Interviewer: The target is a bacterial heavy metal transport/detoxification protein: MPSVTVKGMSCNHCKMSVTKAVAGVSGVKDVDVSLEKGEAAWTESAPVDVDAVKAAIRKAGFDVE

The starting design is an antibody Fv: VH: EVQLVESGGGLVQPGGSLRLSCAASGFTFSDYLMNWVRQAPGKGLEWVGQILNKKNGSTTHYAESVKGRFTISRDDSKNSLYLQMNSLKTEDTAVYYCARHSDDGGKDFYWGQGTTVTVSS VL: DIVMTQTPLSLSVTPGQPASISCKSSQSLLLSNGKNYLNWVLQKPGQSPQRLIYEASKRDSGVPDRFSGSGSGTDFTLKISRVEAEDVGVYYCMQVFRLFTFGQGTKLEIK

Predicted structure:
């Protein structure tokens, strides 16, 4: 399951915002954001550009590895 | 009635260690995120770090100024929050507050009364 | 890290006159849910901090309506329509969008 590390997520509002950002990227099907792991993970219905996922998360206001 | 009472402050030499405690009562402690915030004499408020609630694995986050030296922990069975401070510096001298907040963006927010740490030769 | 910048850092006000404090953040605090994750906090002399405003514009319980918050995104303002003696202290803006960061504080005094 592909994933990226997202820093500074501490509250439900972070989780929901990052979920929405990742879900909007082409080819992303299911999104799982974990505050415990500090990760956003997803499944793919088509090939996903990971740099586009990272860009979407940064646009939402969060730091990404 | 909600209460947060910090303790464990005192005088310590640079390079030393100190452990602060925050005793919580009047609410379900395990549901809340907890923070340490400090205030140097005559200065403004500075966030030190945060520990998430139990359902989110009690994961910790730290300000850069304290990373690697300070450790936040919690014991939900004792309604207690801790701050272990190692390798203390004179710039760590401050009043230390614990604060709770809810995981909905902090709509439910409460401050303790503070405990004083003095780091001096 | 999100940097919060307050202006002015000190304010001396005649009782009954208005006061205004500006707070700017280094990134937007407006989330996709339409909420601004910006608080205003007052620390009265010798006391612990207390929250006045949350979500940029919502007054906390018991806060007089002479306090109002406004702004969105990166620019926020706290206004006191008529300053009273009990309003003295240090006012902080505080972002809660991603962890916490405080502004430098604005000391309000009566002249």
């Amino acid at each position: 399951m592909p994933s990226v590390t997202v820093k500074g997520m501490s509250c439900n509002h972070c989780k929901m915002s990052v979920t929405k950002a990742v879900a909007g990227v082409s080819g992303v099907k299911d999104v799982d954001v974990s505050l415990e792991k500090g990760e956003a993970a997803w499944t793919e219905s088509a090939p996903v550009d990971v740099d586009a996922v990272k860009a979407a998360i940064r646009k939402a206001g969060f730091d990404v590895e | 009635e909600v209460q947060l009472v910090e303790s464990g402050g005192g005088l310590v030499q640079p390079g030393g260690s100190l452990r602060l405690s925050c005793a919580a009562s009047g609410f379900t402690f395990s549901d809340y995120l907890m923070n340490w915030v400090r205030q140097a004499p005559g200065k403004g408020l500075e966030w030190v770090g945060q520990i998430l609630n139990k359902k989110n694995g009690s994961t910790t986050h730290y300000a850069e100024s304290v990373k690697g030296r300070f450790t936040i922990s919690r014991d939900d069975s004792k309604n207690s929050l801790y701050l272990q401070m190692n390798s203390l510096k004179t710039e760590d001298t401050a009043v230390y507050y614990c604060a709770r907040h809810s995981d909905d963006g902090g709509k439910d927010f409460y401050w303790g009364q503070g405990t004083t740490v003095t780091v001096s030769s | 890290d999100i940097v919060m910048t307050q202006t002015p850092l000190s304010l001396s006000v005649t009782p009954g006159q208005p006061a205004s404090i500006s707070c700017k953040s280094s990134q937007s605090l407006l989330l996709s849910n339409g909420k601004n994750y910006l608080n205003w906090v007052l620390q009265k002399p010798g006391q612990s901090p207390q929250r006045l405003i949350y979500e940029a514009s919502k007054r906390d319980s018991g806060v007089p309506d002479r306090f109002s918050g406004s702004g969105s995104g990166t620019d926020f303002t706290l206004k006191i329509s008529r300053v009273e003696a009990e309003d003295v202290g240090v006012y902080y803006c505080m972002q809660v969008f991603r962890l916490f960061t405080f502004g430098q504080g604005t000391k309000l005094e009566i002249k």

How does it sit?

Designer: Every structure and binding outcome here is computed, not measured. HC and LC mark the binder's heavy and light chains, each numbered sequentially.

HC L33, Q50 and L52 gather around target S10, HC L52 and N56 touch target L35, and HC CDR3 reaches target N12. LC CDR1 lies along the helix bearing target H13, S17 and K20, while LC CDR3 meets target G8, H13 and the loop from G61 to D63.

Interviewer: What does HC N56F do?

Designer: Predicted affinity is far lower. This CDR2 asparagine rests against target L35, and with phenylalanine the complex has no reliable arrangement. The ring may be too bulky.

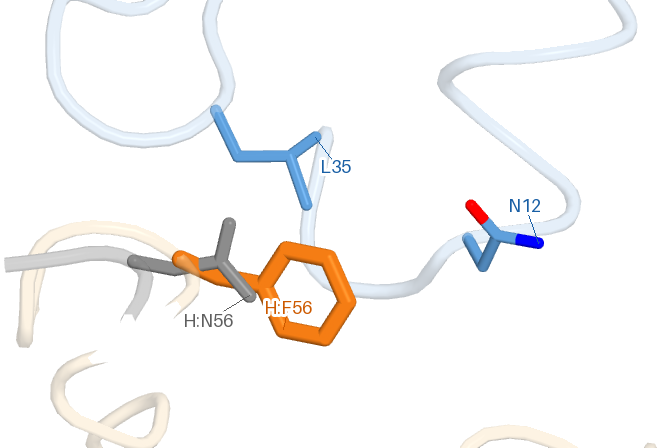
HC N56F overlaid on the earlier pose, with the old side chain gray, the new one orange, and target N12 and L35 blue. In every panel, a dashed line is a polar contact in that particular model; only those that persist from model to model count as bonds in the text.

Interviewer: And LC F97M/L99D?

Designer: It is a far poorer predicted binder. In CDR3, LC F97 touches target G61 and F62 and hydrogen-bonds through its backbone to target H13, while LC L99 covers target G8. The new contacts are uncertain, and either the lost ring or the added charge could be responsible.

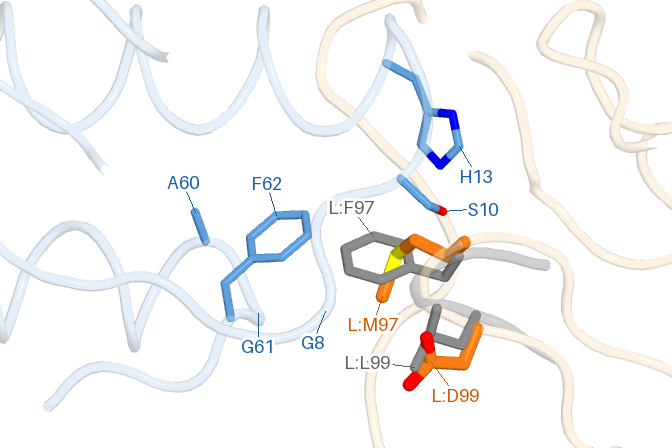
LC F97M/L99D overlaid on the earlier pose, near target G8, H13, G61 and F62.

Interviewer: How about HC L52H?

Designer: That is expected to hurt badly. The CDR2 leucine spans target S10 and L35, and a flat, polar histidine probably fits there less well, though the variant cannot be placed with confidence.

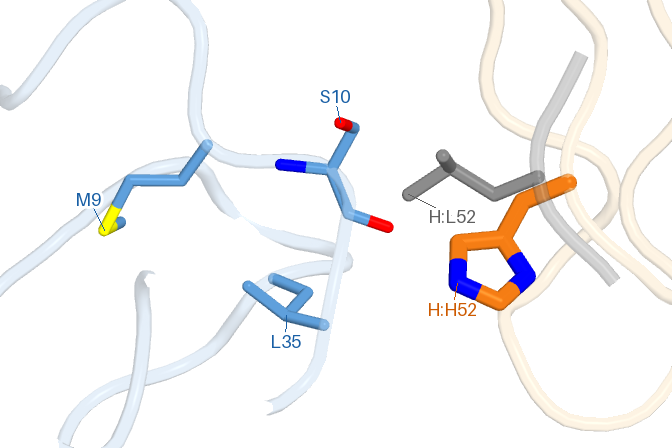
HC L52H overlaid on the earlier pose, beside target M9, S10 and L35.

Interviewer: What happens with HC Q50T?

Designer: It is predicted to bind far more weakly. The CDR2 glutamine hydrogen-bonds to target S10. Threonine is also polar but probably too short to reach, although no dependable structure shows this.

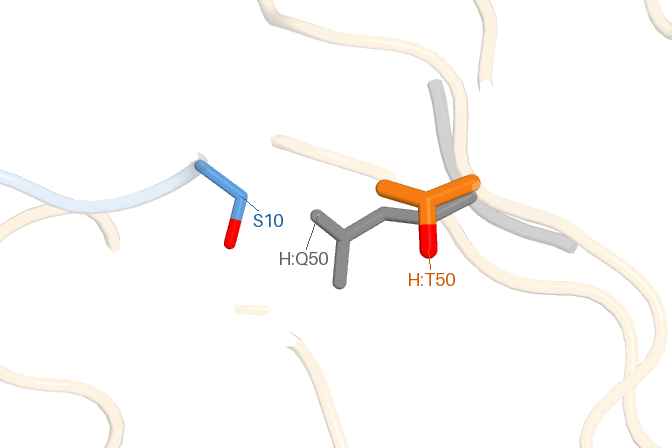
HC Q50T overlaid on the earlier pose, with target S10.

Interviewer: And LC Y37L/R98A?

Designer: The pair is expected to reduce affinity sharply. LC Y37 in CDR1 leans on target H13. LC R98 in CDR3 touches target G8 and F62, hydrogen-bonds to the G61 backbone and forms a salt bridge with D63. Alanine cannot supply those polar links, but the new pose is uncertain and neither edit can be singled out.

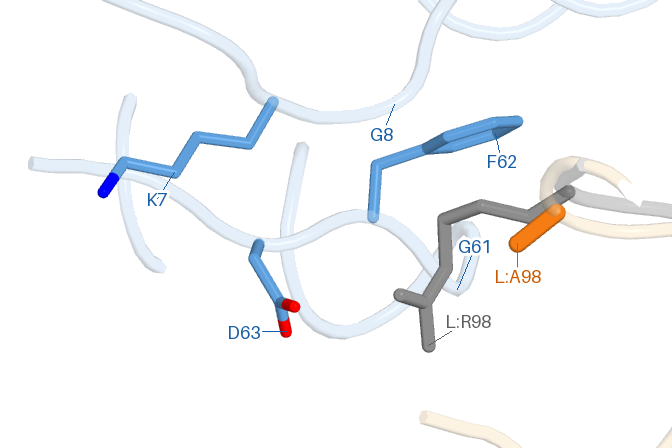
LC R98A overlaid on the earlier pose, near target G8, G61, F62 and D63.

Interviewer: What of HC N56V/G105L?

Designer: Predicted affinity is much lower. HC N56 contacts target L35, and HC G105 in CDR3 grazes target C11 and H13. Either replacement might strain its loop, and no clear binding mode remains to tell us which.

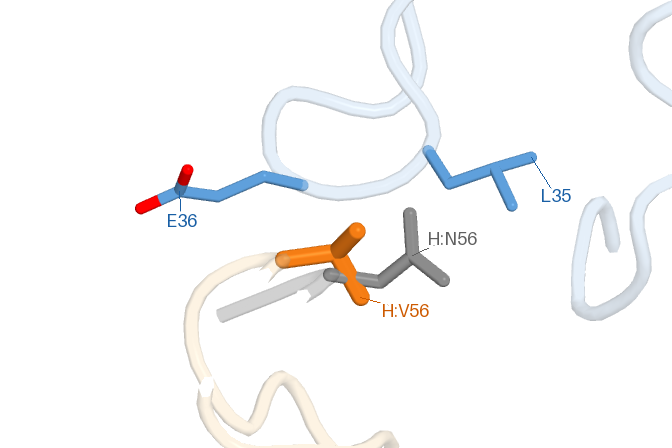
HC N56V overlaid on the earlier pose, beside target L35 and E36.

Interviewer: And HC N56V alone?

Designer: It too is a far poorer predicted binder, so this edit could account for the pair's result. Its contacts are unresolved. With both valine and phenylalanine disfavored beside target L35, asparagine's polarity or backbone preferences may be what matters.

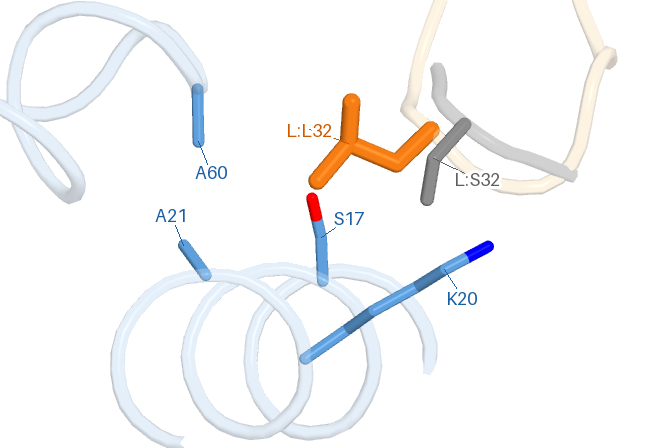
LC S32L with target S17, K20, A21 and A60.

Interviewer: What does LC S32L do, and how does it compare with HC N56V alone?

Designer: LC S32L is expected to hurt greatly. This CDR1 serine sits against target K20, and a larger, greasy leucine may suit that charged neighborhood poorly, though its placement is uncertain. HC N56V alone likewise falls far below the starting design in predicted affinity, so neither is kept.

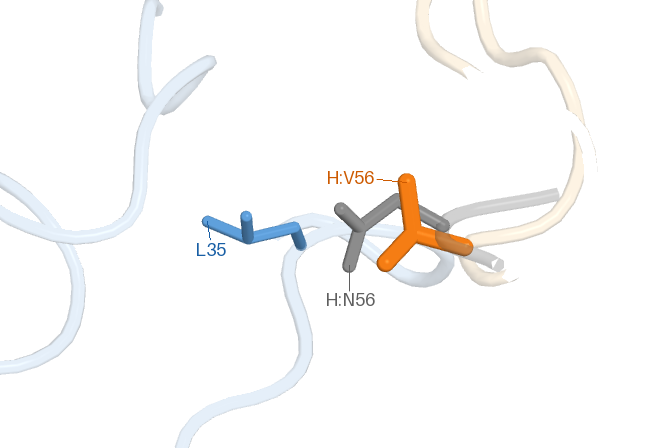
HC N56V overlaid on the earlier pose, with target L35.

Interviewer: How does HC L52N fare?

Designer: It is predicted to bind much more weakly, and the start remains the best design so far. No trustworthy pose emerges. Asparagine is close to leucine in size, which suggests that the contact with target S10 and L35 depends on a nonpolar surface.

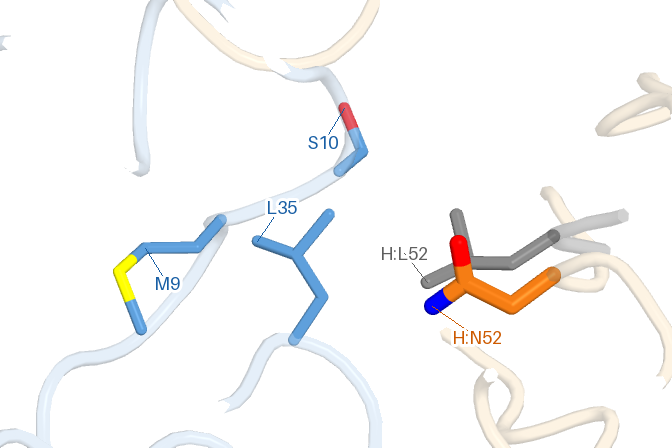
HC L52N overlaid on the earlier pose, near target M9, S10 and L35.

Interviewer: And HC D103V?

Designer: This is expected to enhance affinity, and it carries forward. Valine keeps the CDR3 aspartate's backbone hydrogen bond to the target N12 backbone and adds packing against target C11 and N12. Neighboring HC D104 also gains a hydrogen bond to target N12. A compact, uncharged side chain seems to seat the loop better.

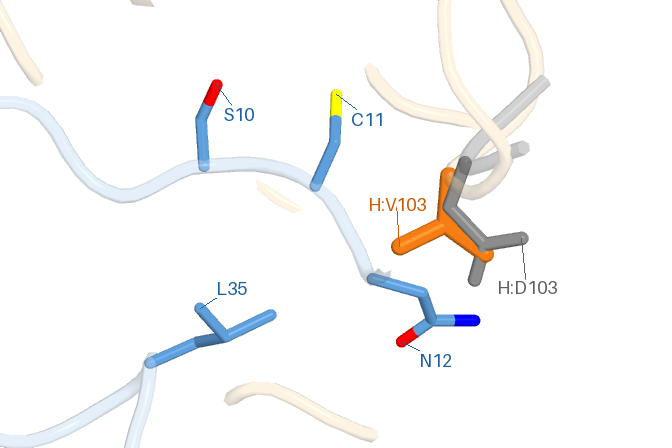
HC D103V with target S10, C11, N12 and L35.

Interviewer: What about adding LC S32D/N33D?

Designer: Predicted affinity is higher, so both edits join the best design so far. The contacts do not explain it: LC position 32 only skims target S17 and K20 just before and after the change, and LC position 33 has no steady partner. Longer-range attraction to target K20 is plausible, but neither edit can take the credit alone.

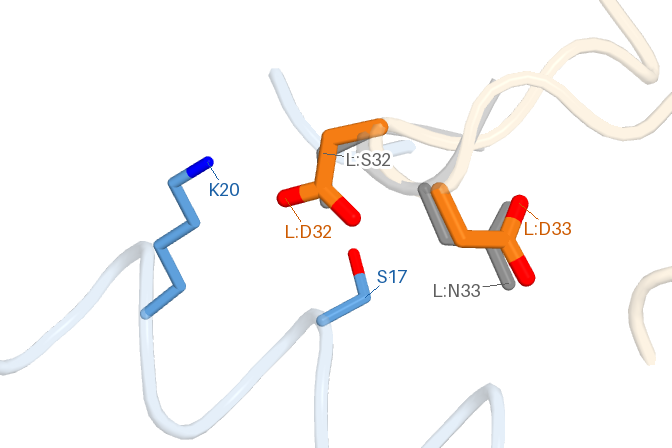
LC S32D/N33D with target S17 and K20.

Interviewer: And LC Y37G?

Designer: That gives a poorer predicted binder. Glycine loses the tyrosine's contact with target H13, probably leaving a gap. LC D32 also takes over from LC L31 against target S17.

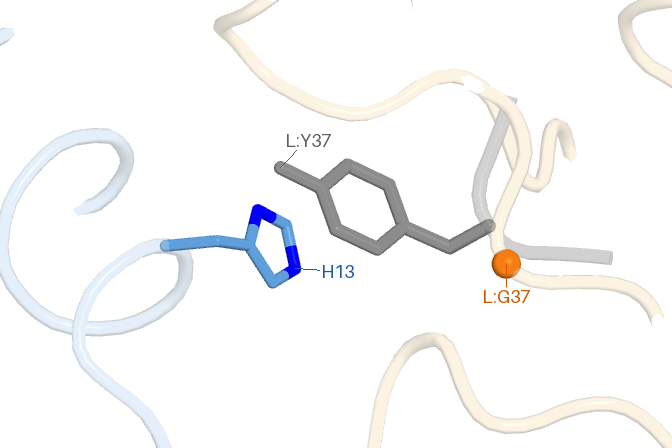
LC Y37G with target H13.

Interviewer: What does HC L52S do?

Designer: It is expected to reduce affinity severely. Serine is probably too small and polar to bridge target S10 and L35, and like histidine and asparagine it leaves the binding mode in doubt.

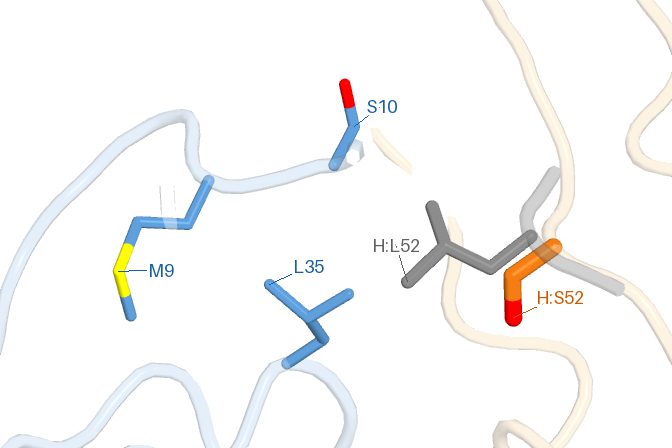
HC L52S overlaid on the earlier pose, with target M9, S10 and L35.

Interviewer: How about HC G105W/LC Y37L?

Designer: The variant is predicted to bind more weakly. HC W105 presses on target H13, which glycine only brushed, and LC L37 keeps the tyrosine's contact with that histidine. LC R98 gains contact with target G8, while LC L31 loses target S17. These shifts give no clear explanation, and neither edit is kept.

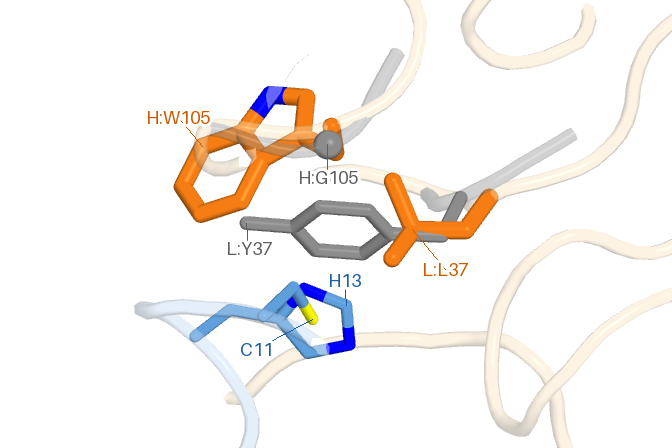
HC G105W/LC Y37L with target C11 and H13.

Interviewer: And LC L31A?

Designer: It is predicted to bind more tightly and becomes the best design so far. The CDR1 leucine touches target H13, S17 and F62, whereas alanine keeps only H13. However, LC D33 now meets target M16, and LC R98 settles against target G8. Removing bulk may let the surrounding loops fit more closely.

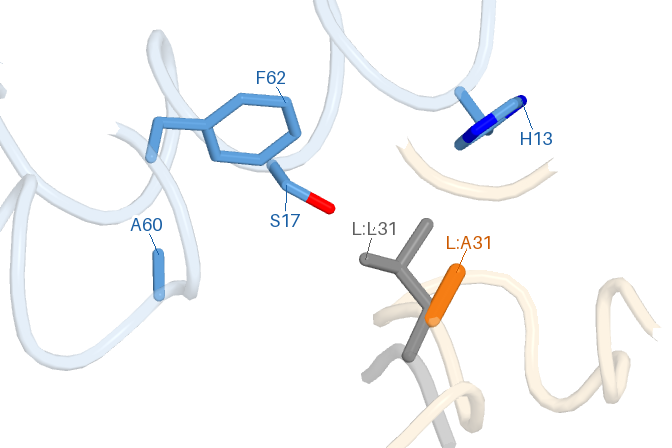
LC L31A with target H13, S17, A60 and F62.

Interviewer: What happens with LC K58N?

Designer: Predicted affinity is essentially unchanged, and the edit is not retained. Neither residue at this CDR2 position makes a lasting contact with the target.

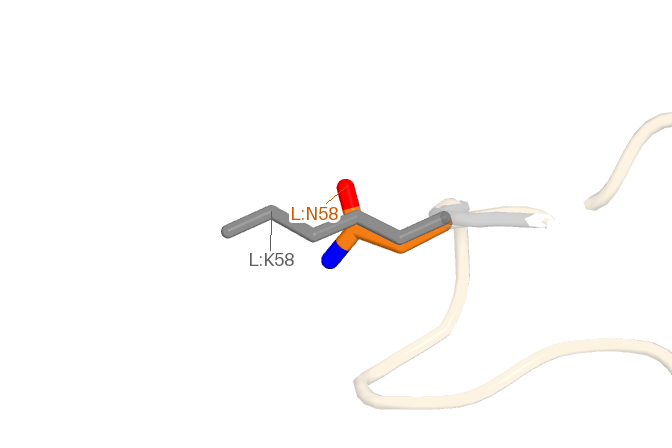
LC K58N, with no target residue close enough to be drawn.

Interviewer: And HC V103H?

Designer: It is a far poorer predicted binder. Histidine only grazes target S10, C11 and N12, losing valine's packing and backbone hydrogen bond, perhaps because the ring does not fit. Elsewhere, LC F97 gains packing against target H13, but HC K67 comes near the like charge of target K7.

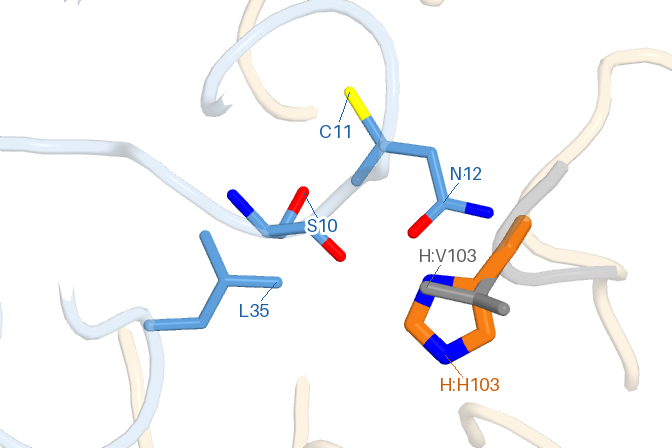
HC V103H with target S10, C11, N12 and L35.

Interviewer: What about LC Y37N?

Designer: That is expected to hurt. Asparagine hardly reaches target H13, and new packing there by LC F97 apparently cannot make up for the tyrosine ring.

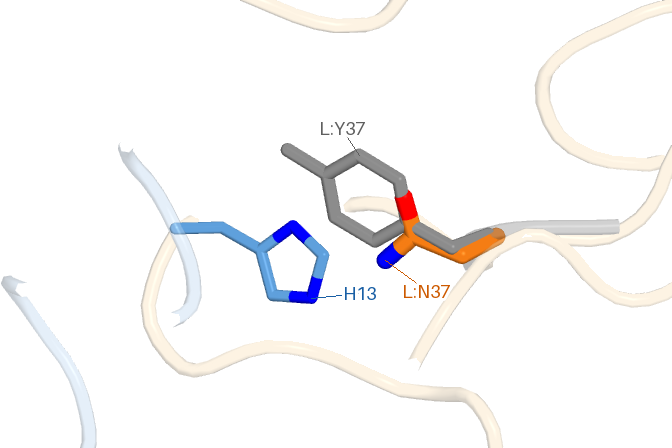
LC Y37N with target H13.

Interviewer: Which design ranks highest overall?

Designer: The one carrying HC D103V and LC L31A/S32D/N33D. It is a far better predicted binder than the start, with moderate confidence in its modelled interface.

Its sequence is: VH: EVQLVESGGGLVQPGGSLRLSCAASGFTFSDYLMNWVRQAPGKGLEWVGQILNKKNGSTTHYAESVKGRFTISRDDSKNSLYLQMNSLKTEDTAVYYCARHSVDGGKDFYWGQGTTVTVSS VL: DIVMTQTPLSLSVTPGQPASISCKSSQSLLADDGKNYLNWVLQKPGQSPQRLIYEASKRDSGVPDRFSGSGSGTDFTLKISRVEAEDVGVYYCMQVFRLFTFGQGTKLEIK

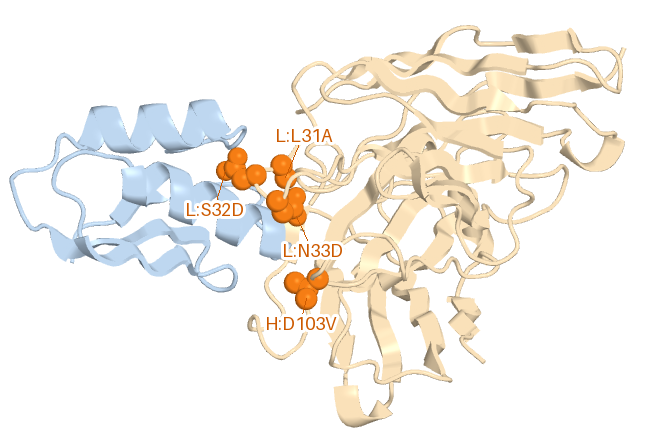
The whole final complex, with the target pale blue, the binder pale orange and side chains that differ from the start as orange spheres.

Interviewer: What does this target want from a binder?

Designer: Around target S10 and L35, the predictions favor a long hydrogen-bonding glutamine at HC 50, a nonpolar leucine at HC 52 and asparagine at HC 56. Against target C11 and N12, they favor a compact valine at HC 103 with its backbone hydrogen bond intact.

Beside target H13, they prefer an aromatic tyrosine at LC 37 and a small alanine at LC 31, with paired aspartates at LC 32 and 33 facing target M16, S17 and K20. They also support keeping LC F97, R98 and L99 against target G8 and G61 to D63, though that evidence comes only from combined edits.

The changes to avoid are polar replacements at HC 52, hydrophobic ones at HC 56 or LC 32, a shorter side chain at HC 50, histidine at HC 103 and loss of the ring at LC 37.